# Fitting a nanobody to signal recognition particle 9 kDa protein

How does a binder cover exposed hydrophobic side chains without stranding the polar groups between them? This site on the eukaryotic signal recognition particle 9 kDa protein poses that problem: a helix and a neighbouring strand mix phenylalanines with polar and charged residues.

Target sequence: MYIEDWDEFYDKSEQLYRTDPKRTRFSFKFRHVEGKVVLKVTNDTVNLKFQTDKENDFKRIDQINSLFFRLTTEQ

Starting nanobody: EVQLVESGGGLVQTGDSLRLSCAASGSISSLYIMAWFRQAPGKQRELVARVSALLETYYADFAKVRFTISRDTAKQTVYLQMSSLRPEDTAVYYCAVFFLLQHYWGQGTQVTVSS

The predicted pose of the binder on its target:
Amino acid sequence: MYIEDWDEFYDKSEQLYRTDPKRTRFSFKFRHVEGKVVLKVTNDTVNLKFQTDKENDFKRIDQINSLFFRLTTEQ
Amino acid sequence: EVQLVESGGGLVQTGDSLRLSCAASGSISSLYIMAWFRQAPGKQRELVARVSALLETYYADFAKVRFTISRDTAKQTVYLQMSSLRPEDTAVYYCAVFFLLQHYWGQGTQVTVSS
């Protein structure tokens, strides 16, 4: 399921990890023709996807990376 | 794969300064969070400091005043400047890099602070 709103994707990704940390997986896909990046967070039943554009990739990737740093190092 | 090489550890006296360095071998994205952790004998490993790809930093309370983390993205290197060292800073210091759920750890460098 693609989420169009970044803040919603961020919040739901945090929620998914906190609810199901053992199954939560992250994947990262380049769409070379479009020059875009797809972020996916899933636990095998819930699938969260967000497509970044090229101009904002670093900010959003850094935000979600910092989130998972905190989540994985708190526990 | 990423390999991390720490350097700069050693035996110093109370009040001394020491600079730790950690270079990543292999190609890493500038998107990694780079961090220092430490583990004293009989204690759990604890975060000292981290620096994000946007150069945003975070420090543990014990490190806020005396330690400074920085990174050189072109060299794929993270530094920890430690000042006013105390015997309780004695620990193995680990360099680590983090990308989402991927974590890589160095082998550690010993810092020993004598009175």
């Amino acid at each position: 399921m693609y989420i169009e709103d970044w803040d919603e994707f961020y919040d739901k990704s945090e929620q998914l990890y906190r609810t199901d940390p053992k199954r939560t997986r992250f994947s990262f896909k380049f769409r070379h023709v479009e020059g875009k990046v797809v972020l996916k967070v899933t636990n095998d039943t819930v699938n969260l996807k967000f497509q970044t554009d090229k101009e904002n990739d670093f900010k959003r990737i850094d935000q979600i990376n910092s989130l998972f740093f905190r989540l994985t190092t708190e526990q | 794969e990423v390999q991390l090489v720490e350097s700069g550890g050693g035996l110093v006296q109370t009040g001394d300064s020491l600079r730790l360095s950690c270079a990543a071998s292999g190609s890493i994205s500038s998107l990694y969070i780079m961090a220092w952790f430490r583990q004293a004998p009989g204690k759990q490993r604890e975060l000292v400091a981290r620096v994000s790809a946007l150069l945003e930093t975070y420090y543990a309370d014990f490190a806020k005043v005396r330690f400074t983390i920085s990174r050189d993205t072109a060299k794929q290197t993270v530094y920890l400047q430690m000042s006013s060292l105390r015997p309780e800073d004695t620990a193995v210091y680990y360099c680590a890099v983090f990308f989402l759920l991927q974590h890589y750890w160095g082998q550690g460098t010993q810092v020993t602070v004598s009175s």

No binder here has been made or tested; all structures and outcomes are computed. Numbering is sequential along each chain, not by antibody convention. Each variant is built on the incumbent, the best design so far.

## L54S

Binder Leu54, in the CDR2 loop, rests against target Asp62. Is the L54S variant predicted to bind less well than the incumbent?

Result: No, comparable binding is predicted, and Leu54 stays. Binder Ser54 and Ser52 both hydrogen-bond to Asp62, perhaps just offsetting the lost packing.

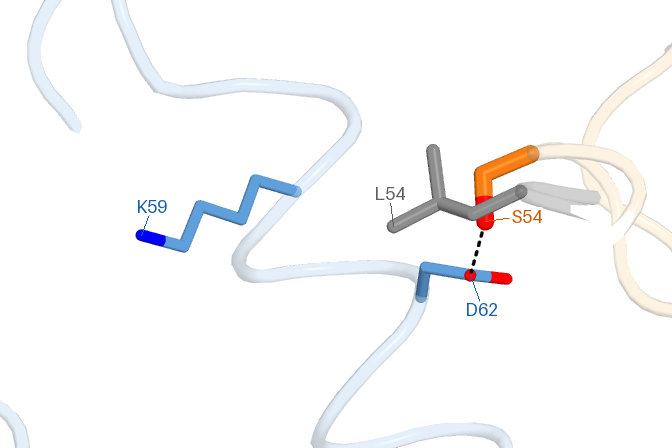
L54S near target Lys59 and Asp62, with the old side chain gray, the new orange and target residues blue. The close-ups each come from a single predicted structure, whose polar contacts are dashed; some don't hold up in repeat predictions, and the text doesn't count them.

## L100Y

Binder Leu100, in CDR3, touches target Phe26, Ile64 and Asn65, with a backbone hydrogen bond to Asn65. Does L100Y tend to improve or spoil binding?

Result: It tends to spoil predicted binding, so Leu100 stays. No reliable binding geometry emerges; tyrosine may fit this spot poorly.

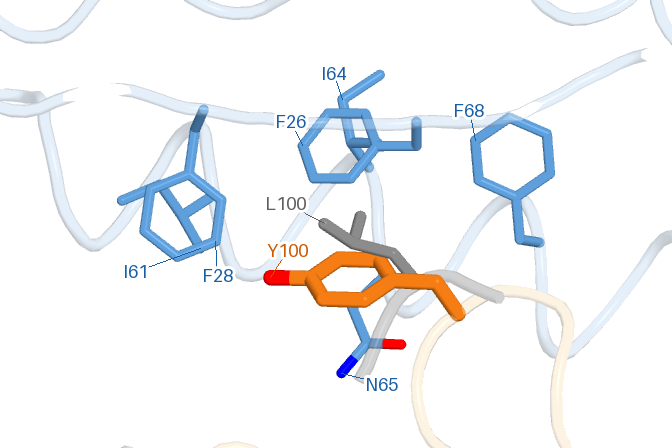
L100Y among target Phe26, Ile64, Asn65 and Phe68.

## F98L/L100M

Near Leu100, binder Phe98 meets target Phe69 and Thr73 and makes a backbone hydrogen bond to Asn65. True or false: F98L/L100M changes binding very little.

Result: False; predicted binding deteriorates, and the incumbent stands. The complex is too uncertain to explain why, and neither replacement can be singled out.

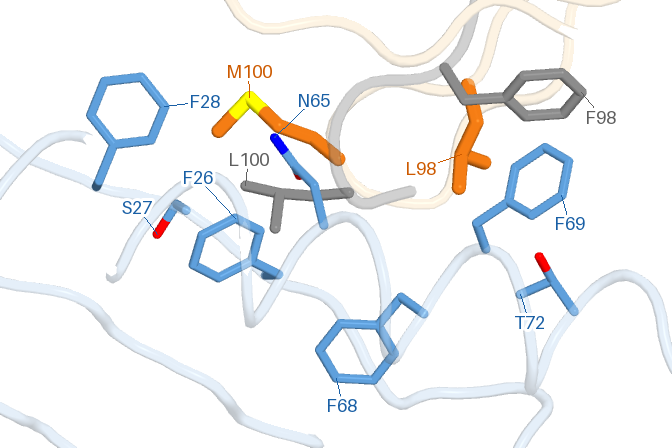
F98L/L100M near target Phe26, Asn65 and Phe69.

## F98L

Now only binder Phe98, against target Phe69 and Thr73, changes. Is F98L an improvement?

Result: No, it is a predicted step backward, and is dropped. The model gives no dependable contacts, but leucine may be a poor substitute for a flat ring.

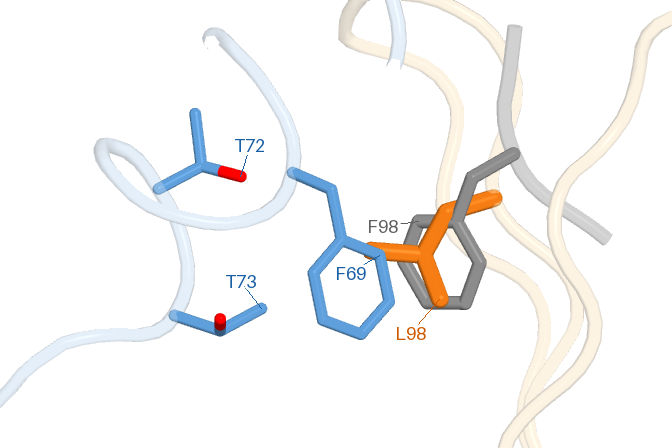
F98L beside target Phe69, Thr72 and Thr73.

## I28Y

Binder Ile28, in CDR1, has no consistent contact with the target. Is the I28Y variant predicted to bind less well than the incumbent?

Result: No, it is predicted to bind better, and this variant becomes the incumbent. Tyr28 reaches target Phe28, while binder Leu101 gains target Thr24 and Phe26 and a few helix contacts disappear. The longer, aromatic side chain probably helps engage the strand.

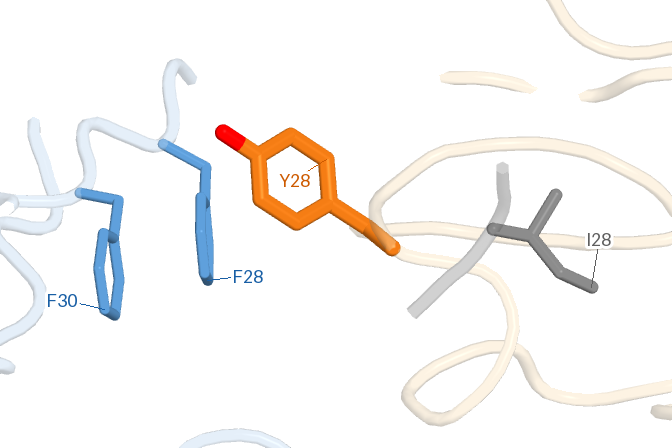
I28Y near target Phe28 and Phe30, with the old binder laid onto the new pose.

## S30R/L31F

In CDR1, binder Ser30 grazes target Phe58; binder Leu31 touches Phe58 and Ile61, with a backbone hydrogen bond to Asn65. Does S30R/L31F tend to improve or spoil binding?

Result: It tends to improve predicted binding, and both replacements are kept. Arg30 hydrogen-bonds to target Asn56 and lies against Phe58. Phe31 retains leucine's contacts and adds target Phe28 and Phe30, plausibly bridging helix and strand. Either could supply the gain.

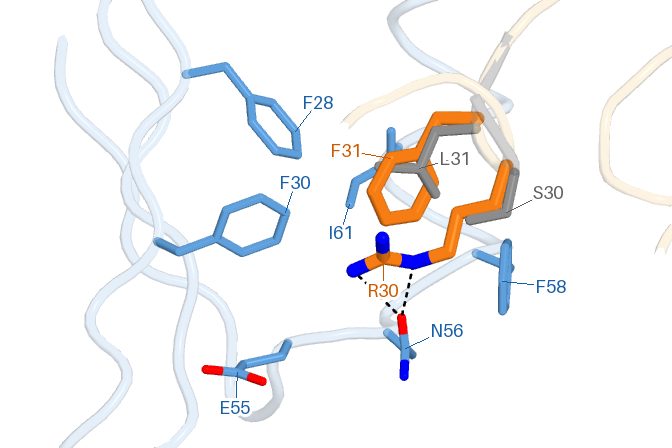
S30R/L31F near target Phe28, Phe30, Asn56 and Phe58.

## Y28L/S52A

Binder Tyr28 now touches target Phe28 and Phe30, while CDR2's Ser52 brushes target Asp62. True or false: Y28L/S52A changes binding very little.

Result: False; predicted binding deteriorates sharply, and both are discarded. Leu28 has no steady partner, and Ala52 only skims target Asp62 and Ser66. Lost aromatic packing is a likely cause, though S52A may contribute.

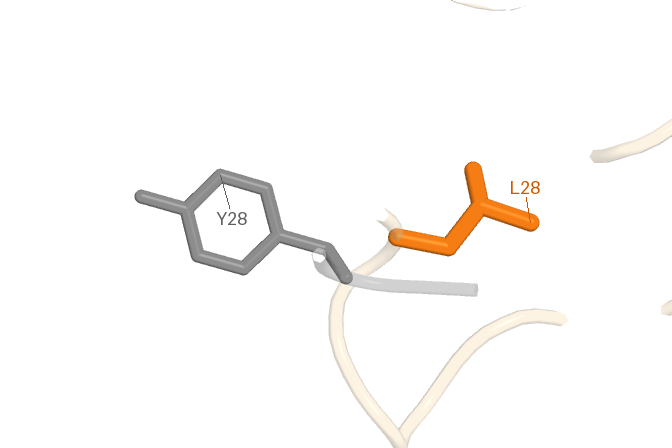
Y28L, with the old binder laid onto the new pose and no target residue close enough to draw.

## Y28F/E56Q/F99V

Binder Tyr28 and CDR3's Phe99 both touch target Phe28; CDR2's Glu56 sits near the similarly charged target Asp62. Is Y28F/E56Q/F99V an improvement?

Result: No, it is a predicted step backward, so the incumbent remains. None of the new residues holds a steady target contact. Lost strand packing seems to outweigh any relief of repulsion, but the role of tyrosine's hydroxyl is not isolated.

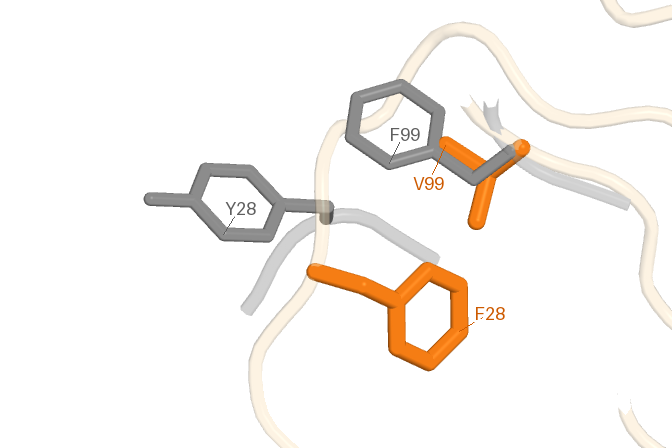
Y28F/F99V, with the old binder laid onto the new pose and no target residue within drawing range.

## L100V

Binder Leu100 now nestles against target Phe26, Phe28 and Asn65. Is the L100V variant predicted to bind less well than the incumbent?

Result: Yes, predicted binding is weaker, and leucine stays. Val100 keeps the backbone hydrogen bond but trades target Phe28 for Phe68. Since larger tyrosine also fares worse, leucine's size and shape seem to matter.

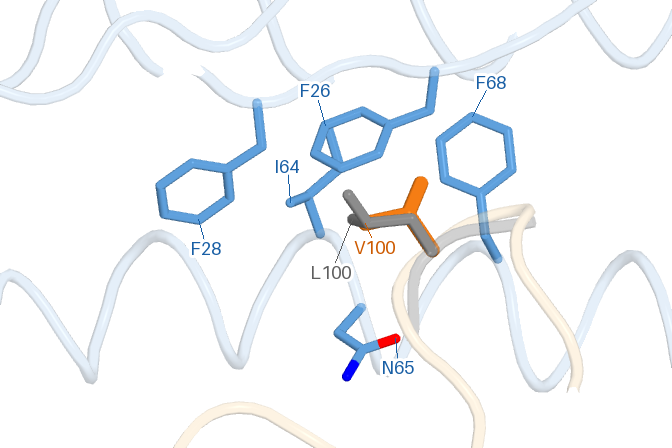
L100V among target Phe26, Phe28, Asn65 and Phe68.

## I33L/F98Y

Binder Ile33, in CDR1, covers target Asn65, Ser66 and Phe69; binder Phe98 meets Phe69 and Thr73. Does I33L/F98Y tend to improve or spoil binding?

Result: It is predicted to spoil binding badly, and neither is kept. Tyr98 gains a hydrogen bond to target Phe68's backbone, but Leu33 loses target Asn65, and binder Arg30 and Phe31 lose hydrogen bonds. Together, the replacements may unseat CDR1.

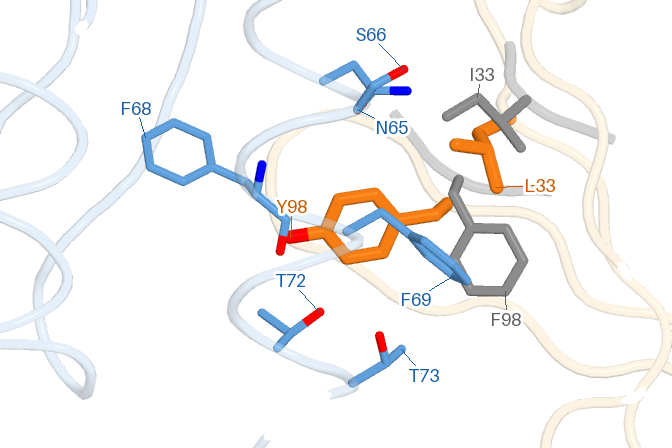
I33L/F98Y near target Asn65, Ser66, Phe68 and Phe69.

## R30S/I33N/F98H

Binder Arg30 engages target Asn56 and Phe58, while binder Ile33 and Phe98 share target Asn65 and Phe69. True or false: R30S/I33N/F98H changes binding very little.

Result: False; predicted binding improves, and all three carry forward. Ser30 only grazes Phe58, but Asn33 hydrogen-bonds to target Asp62 and Ser66. His98 bonds to target Asn65's backbone and touches Phe68 and Phe69. Binder Ala35 and Phe37 gain helix contacts as binder Phe31 leaves the strand. A better match to the helix's polar groups may explain the combined gain.

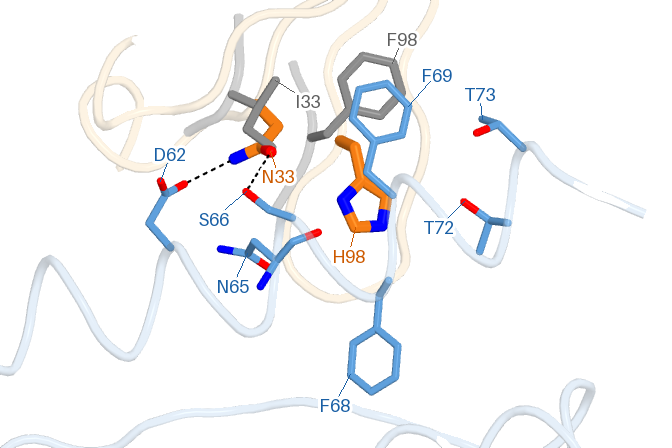
I33N/F98H near target Asp62, Asn65, Ser66 and Phe69.

## A53I

Binder Ala53, in CDR2, sits against target Phe58 and Asp62, with a backbone hydrogen bond to the latter. Is A53I an improvement?

Result: No, it is a large predicted step backward, and alanine stays. The binder cannot be placed with confidence; branched isoleucine probably needs more room than the helix leaves.

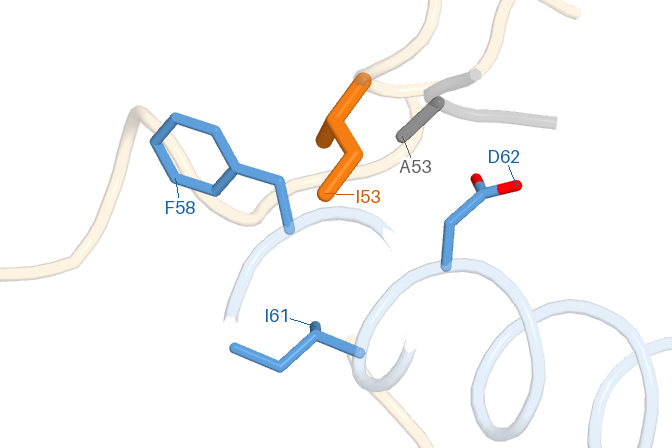
A53I beside target Phe58, Ile61 and Asp62.

## S30Q/L101N

Binder Ser30 skims target Phe58, and CDR3's Leu101 contacts target Tyr17, Thr24, Arg25 and Phe68. Is the S30Q/L101N variant predicted to bind less well than the incumbent?

Result: Yes, predicted binding is much weaker, so both are dropped. Gln30 leans on Phe58. Asn101 hydrogen-bonds to target Phe26's backbone but keeps only Arg25 of leucine's partners. Lost hydrophobic coverage is the likelier cause, although the effects are not separated.

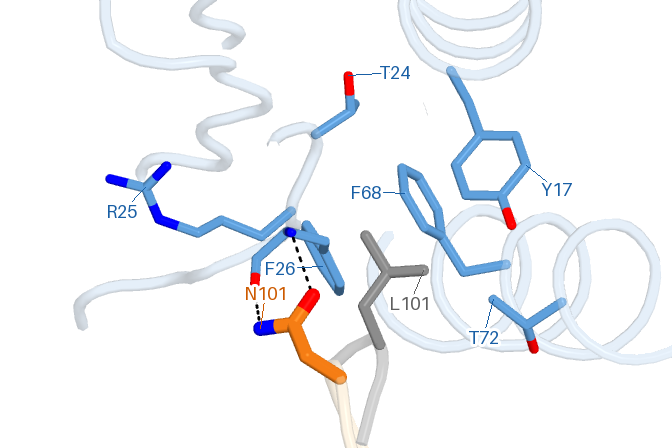
L101N near target Tyr17, Arg25, Phe26 and Phe68.

## H103N

Binder His103, in CDR3, touches target Phe69 and Thr72 and hydrogen-bonds to Thr72. Does H103N tend to improve or spoil binding?

Result: It tends to improve predicted binding, giving a new incumbent. Asn103 keeps only the hydrogen bond. Binder Asn33 adds packing against target Ser66, while binder His98 loses its bond to target Asn65. These contacts do not clearly explain the gain.

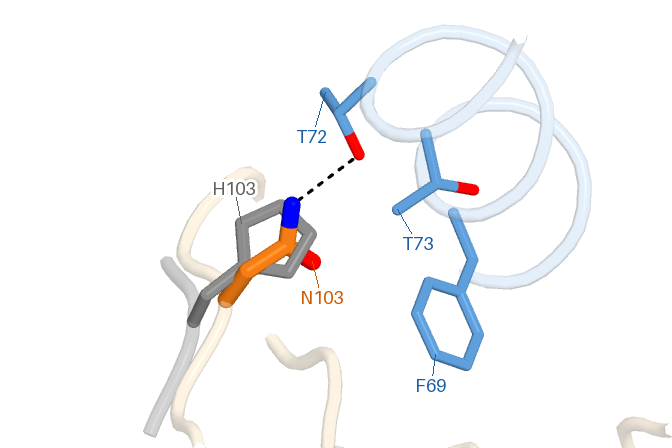
H103N beside target Phe69, Thr72 and Thr73.

## N33Y/N103S

Binder Asn33 hydrogen-bonds to target Asp62 and Ser66, and binder Asn103 to target Thr72. True or false: N33Y/N103S changes binding very little.

Result: False; predicted binding deteriorates greatly, and both asparagines stay. No trustworthy arrangement emerges. Tyrosine may crowd the helix, serine may fall short of Thr72, or both.

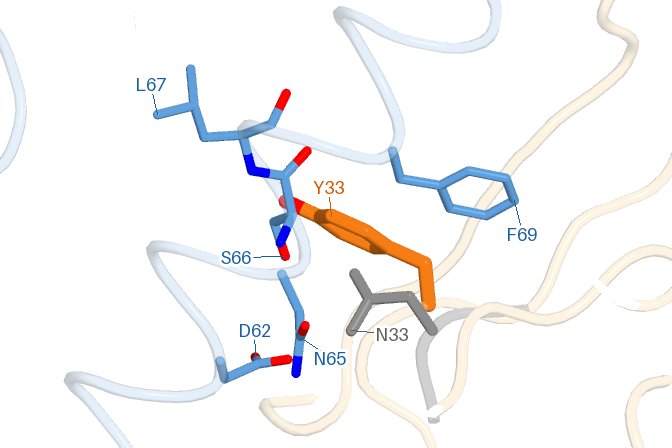
N33Y near target Asp62, Asn65 and Ser66, with the variant laid onto the earlier design's pose.

## H98F

Binder His98 lies against target Asn65, Phe68 and Phe69. Is H98F, which restores the starting residue, an improvement?

Result: No, it is a large predicted step backward, and histidine stays. Phe98 touches only Phe69, and binder Asn33 and Phe37 lose some helix packing. In this background, the smaller polar ring probably lets its neighbours settle closer.

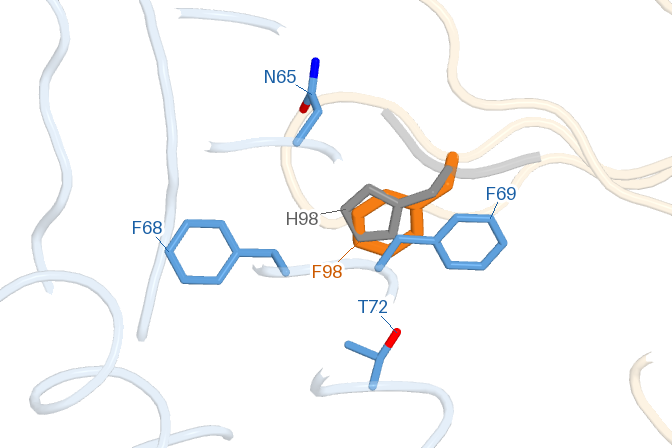
H98F near target Asn65, Phe68 and Phe69.

## What this target wants

The best design is the H103N variant, carrying I28Y/L31F/I33N/F98H/H103N overall. It is predicted to bind far better than the start, with a confidently modelled interface.

Final nanobody: EVQLVESGGGLVQTGDSLRLSCAASGSYSSFYNMAWFRQAPGKQRELVARVSALLETYYADFAKVRFTISRDTAKQTVYLQMSSLRPEDTAVYYCAVHFLLQNYWGQGTQVTVSS

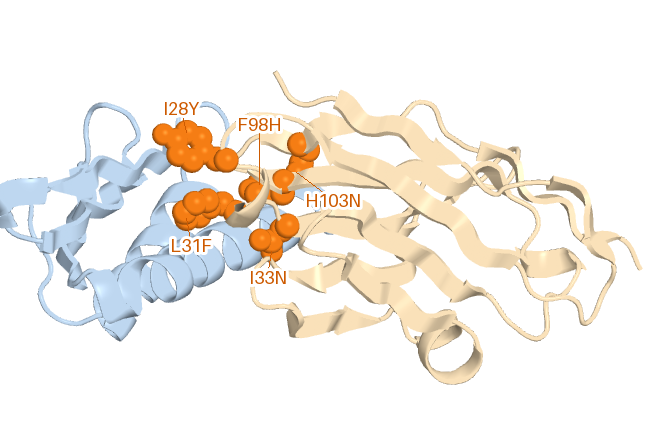
The final complex, target pale blue and binder pale orange, with side chains that differ from the start as orange spheres.

Along the target's strand, the predictions favor hydrophobic coverage: binder Tyr28 and Phe99 against target Phe28, with leucines at binder positions 100 and 101. On the helix, they favor binder Phe31 against target Phe58 and Ile61, a small residue at binder position 53, and compact polar side chains. Binder Asn33 bonds to target Asp62 and Ser66, binder His98 fits against target Asn65, Phe68 and Phe69, and binder Asn103 bonds to target Thr72. Single replacements support the choices at binder positions 28, 53, 98, 100 and 103; the others rest on combined changes.

The predictions disfavor bulk at binder position 53 and probably 33, resizing Leu100, and giving up strand packing. An added hydrogen bond alone does not assure better predicted binding.